# Minibinder replacements against a Brevundimonas DUF3052 protein

The target was a DUF3052 domain-containing protein from Brevundimonas aveniformis, possibly a single domain of it. The site spanned β-strands, a helix and neighbouring loops, where hydrophobic side chains lay among arginines and lysines. All structures and effects on binding were computed, not measured.

Target sequence: MTGRVGYSGKRLVDKLGVRSGDVLATVNAPPNYDALVSPLPTGARRSDGEIEGARILHLFVRSRLELETVIGSVFNARPTGGMVWISWPKRSSTMFLDLTEDGVREIVLPTGWVDVKVCAVDTDWSGLKFLRRRT

Starting 72-residue minibinder: QFAFEEYEDEDFYEALQDTFEDFIEWILEKQGEPYQNFSEEELLEALREFFEEQGHYAFYEYFLEYLLLLMQ

Backbone model:
Amino acid sequence: MTGRVGYSGKRLVDKLGVRSGDVLATVNAPPNYDALVSPLPTGARRSDGEIEGARILHLFVRSRLELETVIGSVFNARPTGGMVWISWPKRSSTMFLDLTEDGVREIVLPTGWVDVKVCAVDTDWSGLKFLRRRT
Amino acid sequence: QFAFEEYEDEDFYEALQDTFEDFIEWILEKQGEPYQNFSEEELLEALREFFEEQGHYAFYEYFLEYLLLLMQ
């Protein structure tokens, strides 16, 4: 089952951990993404495709193959760390193919990043927050 | 080194702190009493249940270490 983090009064932008002045980078974000995170904190900005340098990267993938294909480049491009949210379609979404919450963990945990939080992004998407393992 | 600390260590420690806040809220909701009323052994047992519900099994060991340090 997906996590139980919902809209209990907290906005998506706050759940993602966006602070004033942050860059919220996305990869393959759905068309409604800007509406989901608006308004941003003062001085924060939205960027599409900026994998390097942004403290927060939100990656959207639709299948196991898609995640497997991009995961190496996403994490290799982030030498300073930060956080990566990975979103995939919920089982109830018409976009659902073959990627589950545990499937995301299976693919990502070997890279040296660990999931620390789950949230619902909207009615179609779940999200897991990953941070680099401490050494 | 200092510049890199603010990205990795701060976010990771914030995740530990956030998880602790979620854990103590979860205890209050589940047990009807604040976490301060529980023994170390009771907290460790509750922690296992909490993480079984959360599913973040790779993070569990990091949080367990954090919690043990807080209780010393």

Each mutant was made from, and compared with, the baseline: the best design up to that point, initially the starting sequence. All replacements were in the binder.

## 1. E8D+F12L

Binder loop residue Glu8 touched target Gly81 and formed a salt bridge with Arg132, while Phe12, in binder helix 1, lay against target Leu131 and Arg134. With E8D+F12L, the modelled interface deteriorated sharply. Asp8 found no lasting partner and Leu12 only grazed target Leu131, suggesting that the shorter side chains lacked reach.

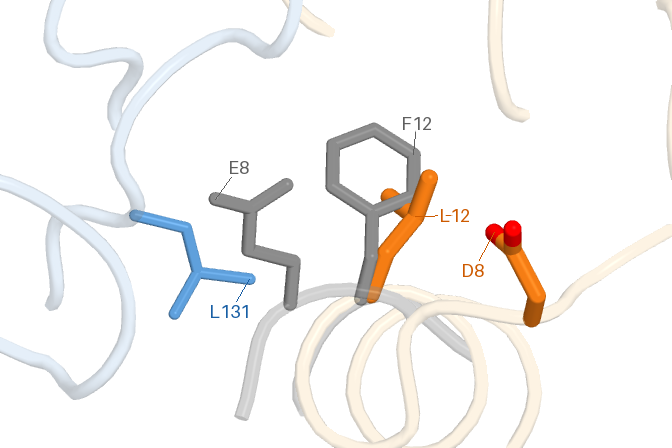
E8D+F12L near target Leu131, with the old binder overlaid on the new pose (old side chains gray, new ones orange, target residues blue). Throughout, dashed lines are the polar contacts of just the one model drawn; a bond that most other predictions lack is treated as absent in the text.

## 2. D11M+F12A

Asp11, in binder helix 1, formed salt bridges with target Arg19 and Arg55 and touched Met83 and Leu131; binder Phe12 shared Leu131. D11M+F12A scored far below the baseline. No reliable pose emerged, plausibly because adjacent positions lost a charge and a large hydrophobic surface.

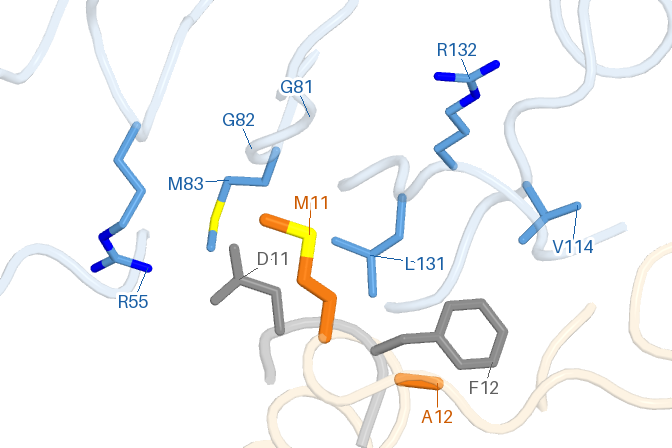
D11M+F12A near target Arg55, Met83 and Leu131.

## 3. Y7I+F12L

Binder loop residue Tyr7 rested on target Arg55, and binder Phe12 on target Leu131 and Arg134. Y7I+F12L was predicted to destabilize the complex severely. The binder's placement became uncertain. Aromatic rings can lie flat against arginine, which branched aliphatic groups may have imitated poorly.

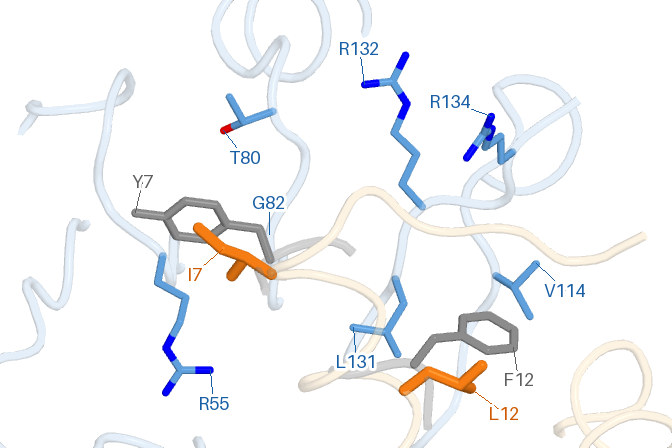
Y7I+F12L near target Arg55, Leu131 and Arg134.

## 4. F12L+Y13M

Unlike Phe12, which covered target Leu131 and Arg134, its binder neighbour Tyr13 had no regular target contact. F12L+Y13M was expected to reduce affinity greatly. The binder shifted, Leu12 hardly reached target Leu131, and Met13 engaged nothing. Losing the Phe12 ring was the likelier cause, although an effect of Y13M on the fold could not be excluded.

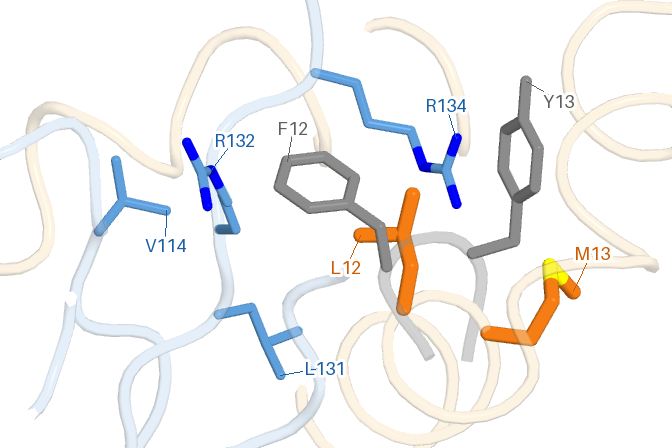
F12L+Y13M near target Val114, Leu131 and Arg134.

## 5. F12L+A15F

Binder Ala15 sat against target Val116, one helical turn beyond Phe12 and its contact with target Leu131. F12L+A15F scored far below the baseline and yielded no dependable pose. A ring at position 15 evidently did not compensate for the one removed, and may have crowded the target strand.

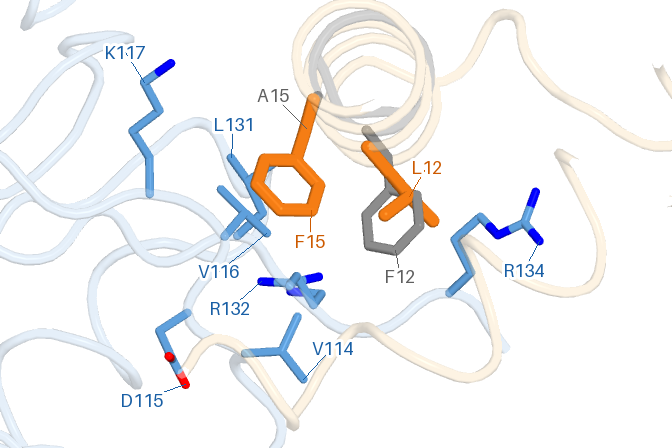
F12L+A15F overlaid on the earlier pose, near target Val116 and Leu131.

## 6. E8Y+A15F

Binder Glu8 paired with target Arg132, and binder Ala15 touched target Val116. The modelled interface deteriorated drastically under E8Y+A15F, leaving no trustworthy pose. Since Phe12 was intact, the lost charge, the bulk at position 15, or both were probably responsible.

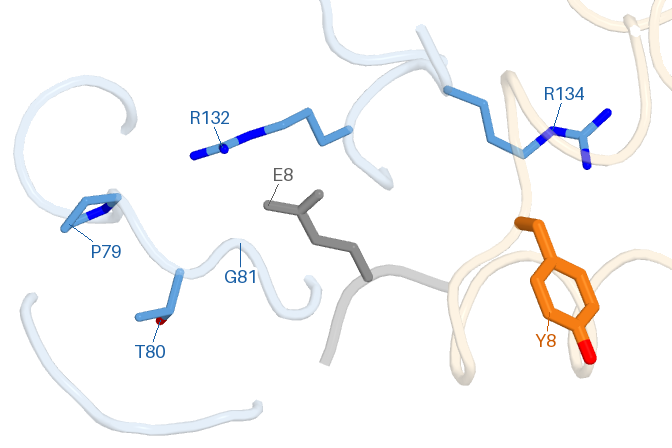
E8Y overlaid on the earlier pose, near target Gly81, Arg132 and Arg134.

## 7. A15V+Y57I

Binder Ala15 met target Val116, while Tyr57, in binder helix 3, leaned on target Arg105 and Leu109. A large loss of affinity was predicted for A15V+Y57I, and the binder could not be placed with confidence. Even valine may have been too big at position 15, but removing the Tyr57 ring was an equally possible cause.

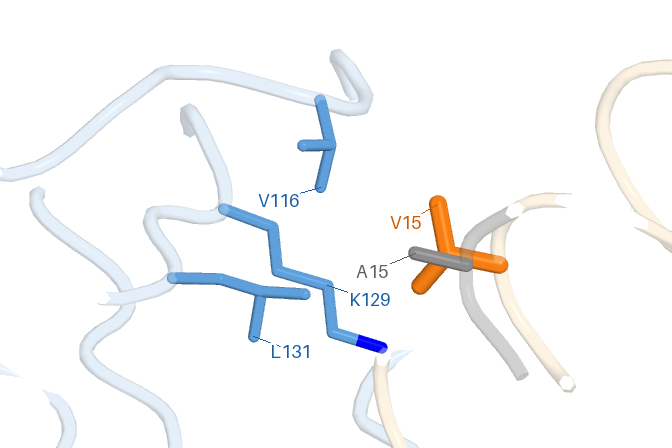
A15V near target Val116, Lys129 and Leu131.

## 8. Q1N+G55K

The binder's N-terminal Gln1 made no lasting target contact; Gly55, in the loop before helix 3, hydrogen-bonded through its backbone to target Arg105. Q1N+G55K scored below the baseline. Asn1 stayed free, Lys55 merely brushed target Arg105 and Asp115, and binder Tyr57 lost its packing. A positive charge beside the arginine may have displaced the loop.

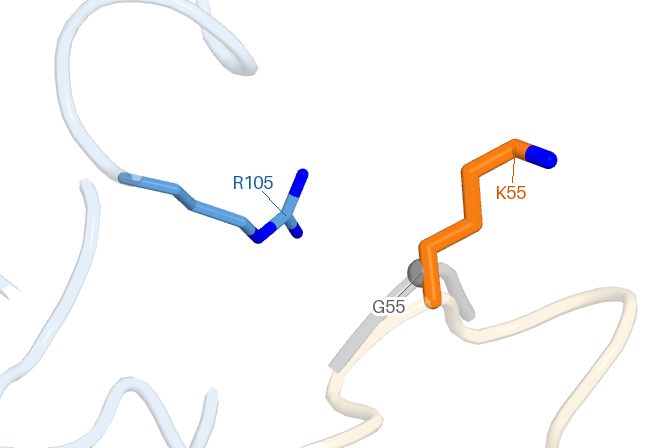
G55K beside target Arg105.

## 9. D11F+D22Y

Along binder helix 1, Asp11 paired with target Arg19 and Arg55, and Asp22 with target Lys117. D11F+D22Y was predicted to destabilize the complex heavily. No credible pose remained, presumably because aromatic rings could not supply the charge pairing that this basic surface favored.

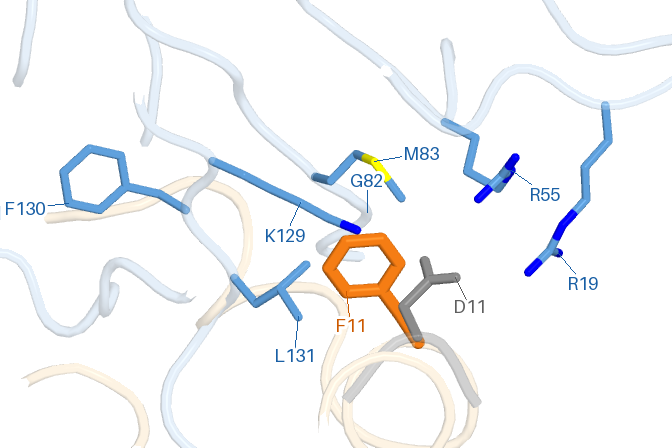
D11F overlaid on the earlier pose, near target Arg19, Arg55 and Met83.

## 10. Y7F+H56L

Binder Tyr7 touched target Arg55. Binder loop residue His56 hydrogen-bonded to target Asp115 and lay along Asp115, Val116 and Lys117. With Y7F+H56L the modelled interface improved, and this mutant became the baseline.

The pose shifted. Phe7 had no steady contact, while Leu56 gave up the hydrogen bond but extended the packing to target Val118. Binder Glu6 gained a hydrogen bond to the backbone of target Arg134, and binder Asp18 a salt bridge with target Lys10. Meanwhile binder Phe12 left target Arg134, and binder Tyr57 left target Arg105 and Leu109. Leucine probably suited the strand's nonpolar surface, though neither replacement was tested alone.

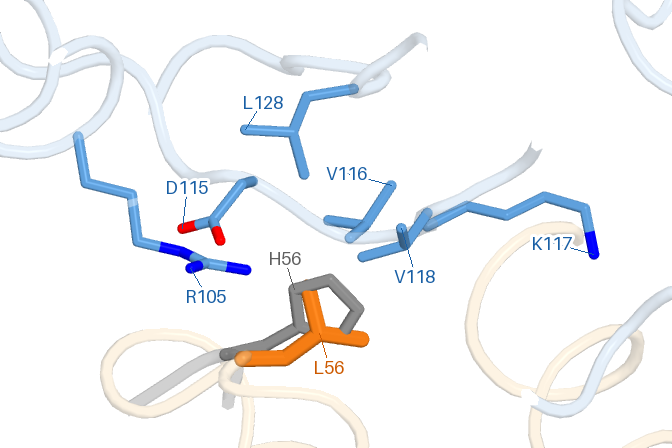
H56L near target Asp115, Val116, Lys117 and Val118.

## 11. E21D+G55S

Glu21, in binder helix 1, only skimmed target Lys10, and the backbone of binder Gly55 bonded to target Arg105. E21D+G55S scored about level with the baseline and was not carried forward. Asp21 lost touch with the target, Ser55 kept the backbone bond, and binder Tyr62 gained a hydrogen bond to target Arg133. The loop apparently tolerated a small, neutral side chain.

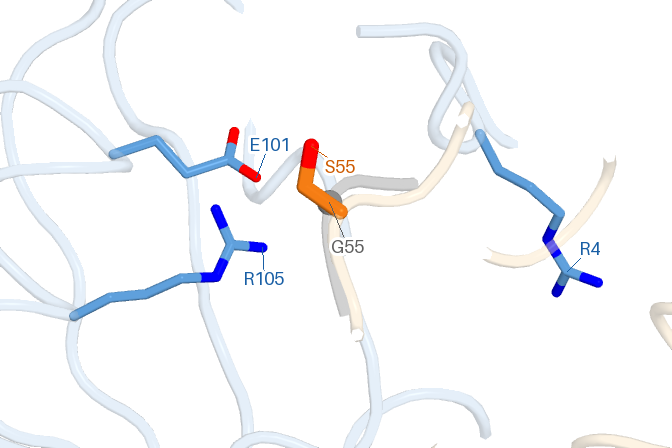
G55S near target Arg4, Glu101 and Arg105.

## 12. L56W+F59T

Binder Leu56 covered the target strand from Asp115 to Val118, and Phe59, in binder helix 3, rested on target Val116. L56W+F59T was expected to reduce affinity steeply. In a shifted pose, Trp56 left the strand, while Thr59 touched target Val114 and hydrogen-bonded to the Asp115 backbone. Those polar contacts seemingly could not make up for the lost hydrophobic packing.

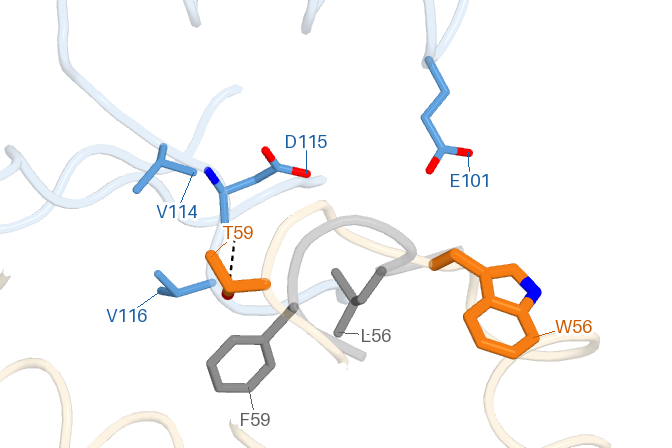
L56W+F59T near target Val114, Asp115 and Val116, with the old binder overlaid on the new pose.

## 13. D11V+L56F

Binder Asp11 paired with target Arg19 and Arg55, and binder Leu56 lay along target Asp115 to Val118. D11V+L56F scored far below the baseline. Val11 touched target Gly82 and Leu131 but could form no salt bridges, and Phe56 made only glancing contact with target Arg105 and Asp115. Binder Glu14 picked up target Arg55, apparently without offsetting these losses.

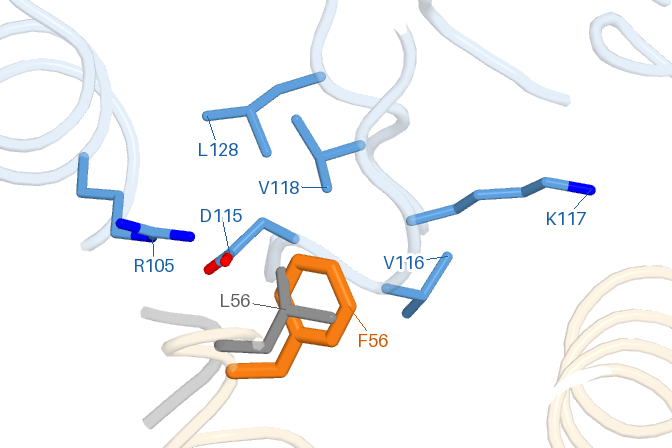
L56F near target Arg105 and the strand from Asp115 to Val118.

## 14. F12Y+A58V

Binder Phe12 rested on target Leu131; Ala58, in binder helix 3, lightly touched target Leu109, Val114, Asp115 and Arg133. F12Y+A58V was predicted to destabilize the complex. Tyr12 kept Leu131, reached target Arg134 and hydrogen-bonded to the Arg132 backbone, and Val58 settled on target Val114. These added contacts did not explain the decline, though binder Asp11 did lose its salt bridge with target Arg19.

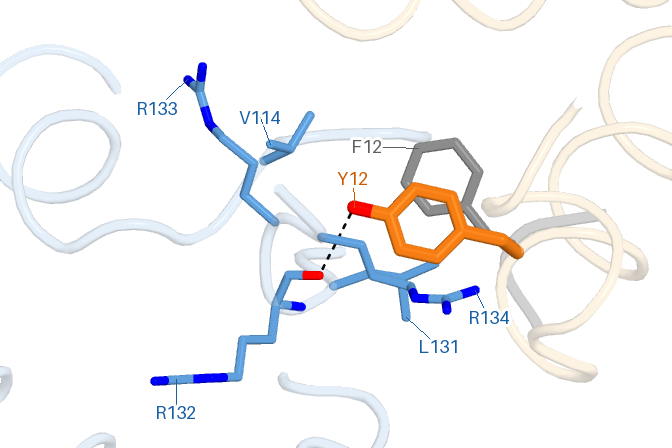
F12Y near target Leu131, Arg132 and Arg134.

## 15. F12I+L56Y

Binder Phe12 and Leu56 covered target Leu131 and the stretch from Asp115 to Val118, respectively. Under F12I+L56Y, the modelled interface deteriorated badly. The binder moved and Ile12 scarcely met target Leu131. Tyr56 packed and hydrogen-bonded extensively along the strand, but binder Glu6 and Asp9 stopped packing on target Arg134. Good local contacts may have come at the expense of the overall fit.

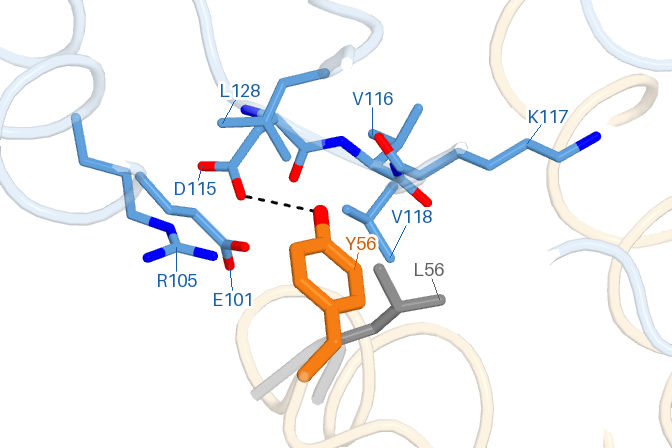
L56Y near target Asp115 to Val118 and Leu128, with the old binder overlaid on the new pose.

## 16. F50Y+L56F

Phe50, in binder helix 2, had no persistent target contact, whereas binder Leu56 packed on target Asp115 to Val118. Affinity was expected to fall substantially with F50Y+L56F. Tyr50 stayed off the target and Phe56 kept leucine's partners, so local contacts offered little explanation. Binder Glu6 and Asp9 again lost their hold on target Arg134, as in the other mutants with a large aromatic at position 56, hinting at an effect across the interface.

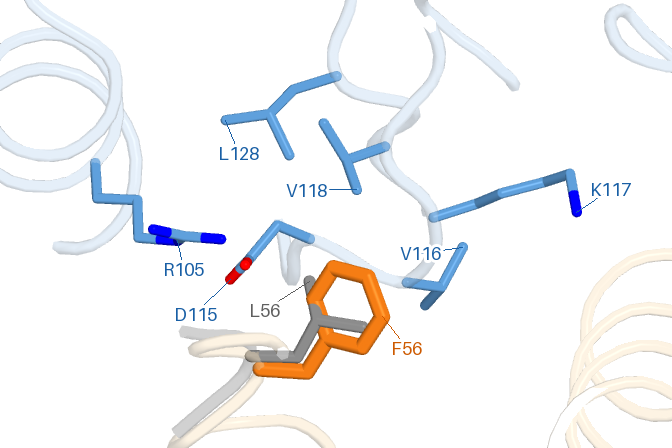
L56F near target Asp115 to Val118 and Leu128.

## 17. G55Y+L56K

In the binder loop, Gly55 bonded to target Arg105 and Leu56 lay on the strand around target Lys117. G55Y+L56K scored far below the baseline, with no convincing pose. Tyrosine may have crowded the turn, and lysine may have been repelled by the nearby basic residues.

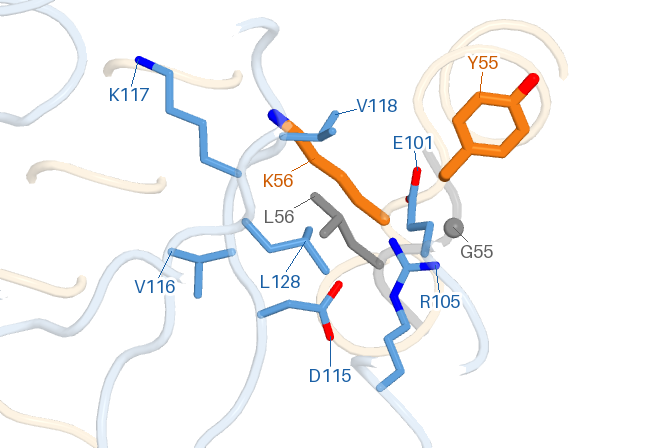
G55Y+L56K near target Arg105, Asp115 and Lys117.

## 18. W26F+E29I

Trp26 and Glu29, both late in binder helix 1, had no sustained contact with the target. W26F+E29I was predicted to stabilize the complex and became the baseline. Neither new side chain engaged the target steadily. Instead, binder Glu25 came to rest on target Tyr7, and binder Tyr57 regained target Arg105 and Leu109, while binder Leu56 lost target Val118. The benefit was probably indirect, perhaps through how the binder's helices packed, and could not be assigned to either replacement.

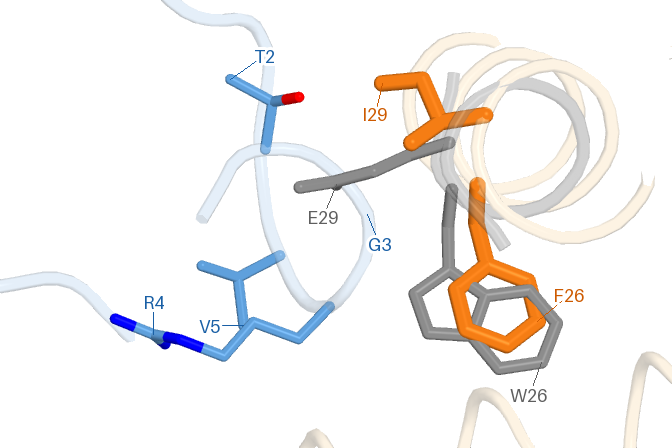
W26F+E29I near target Thr2, Gly3, Arg4 and Val5.

## The resulting design

The best design overall carried Y7F+W26F+E29I+H56L. It scored far above the starting binder, and its interface was predicted with confidence.

Final sequence: QFAFEEFEDEDFYEALQDTFEDFIEFILIKQGEPYQNFSEEELLEALREFFEEQGLYAFYEYFLEYLLLLMQ

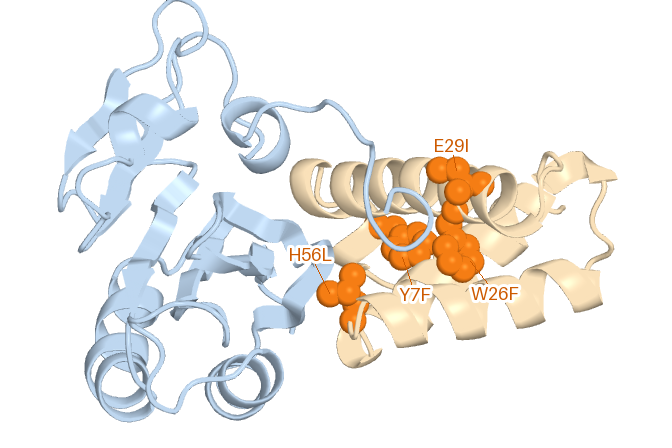
The final complex, with the target pale blue, the binder pale orange and the replaced side chains as orange spheres.

## What the predictions favored

The predictions favored a hydrophobic centre bordered by acidic residues, although paired replacements left individual contributions uncertain. At the centre, binder Phe12 covered target Val114 and Leu131, binder Ala15 and Phe59 met target Val116, and binder Leu56 lay along target Asp115 to Lys117. Binder Tyr57 and Ala58 added packing on target Leu109. Position 55 suited glycine or serine, with its backbone bonded to target Arg105.

At the border, binder Asp11 paired with target Arg19 and Arg55, binder Glu14 with target Arg19, binder Asp18 with target Lys10 and Lys117, and binder Asp22 with target Lys117. Binder Glu5, Glu6 and Asp9 gathered around target Arg134.

Mutants fared worse when they replaced binder Phe12, especially with an aliphatic residue, removed the charge at position 11, enlarged Ala15, put lysine or tyrosine at 55, or put a large aromatic or lysine at 56. Extra contacts at a replaced residue did not ensure a better modelled complex, while positions without direct contact, such as 26 and 29, were worth exploring.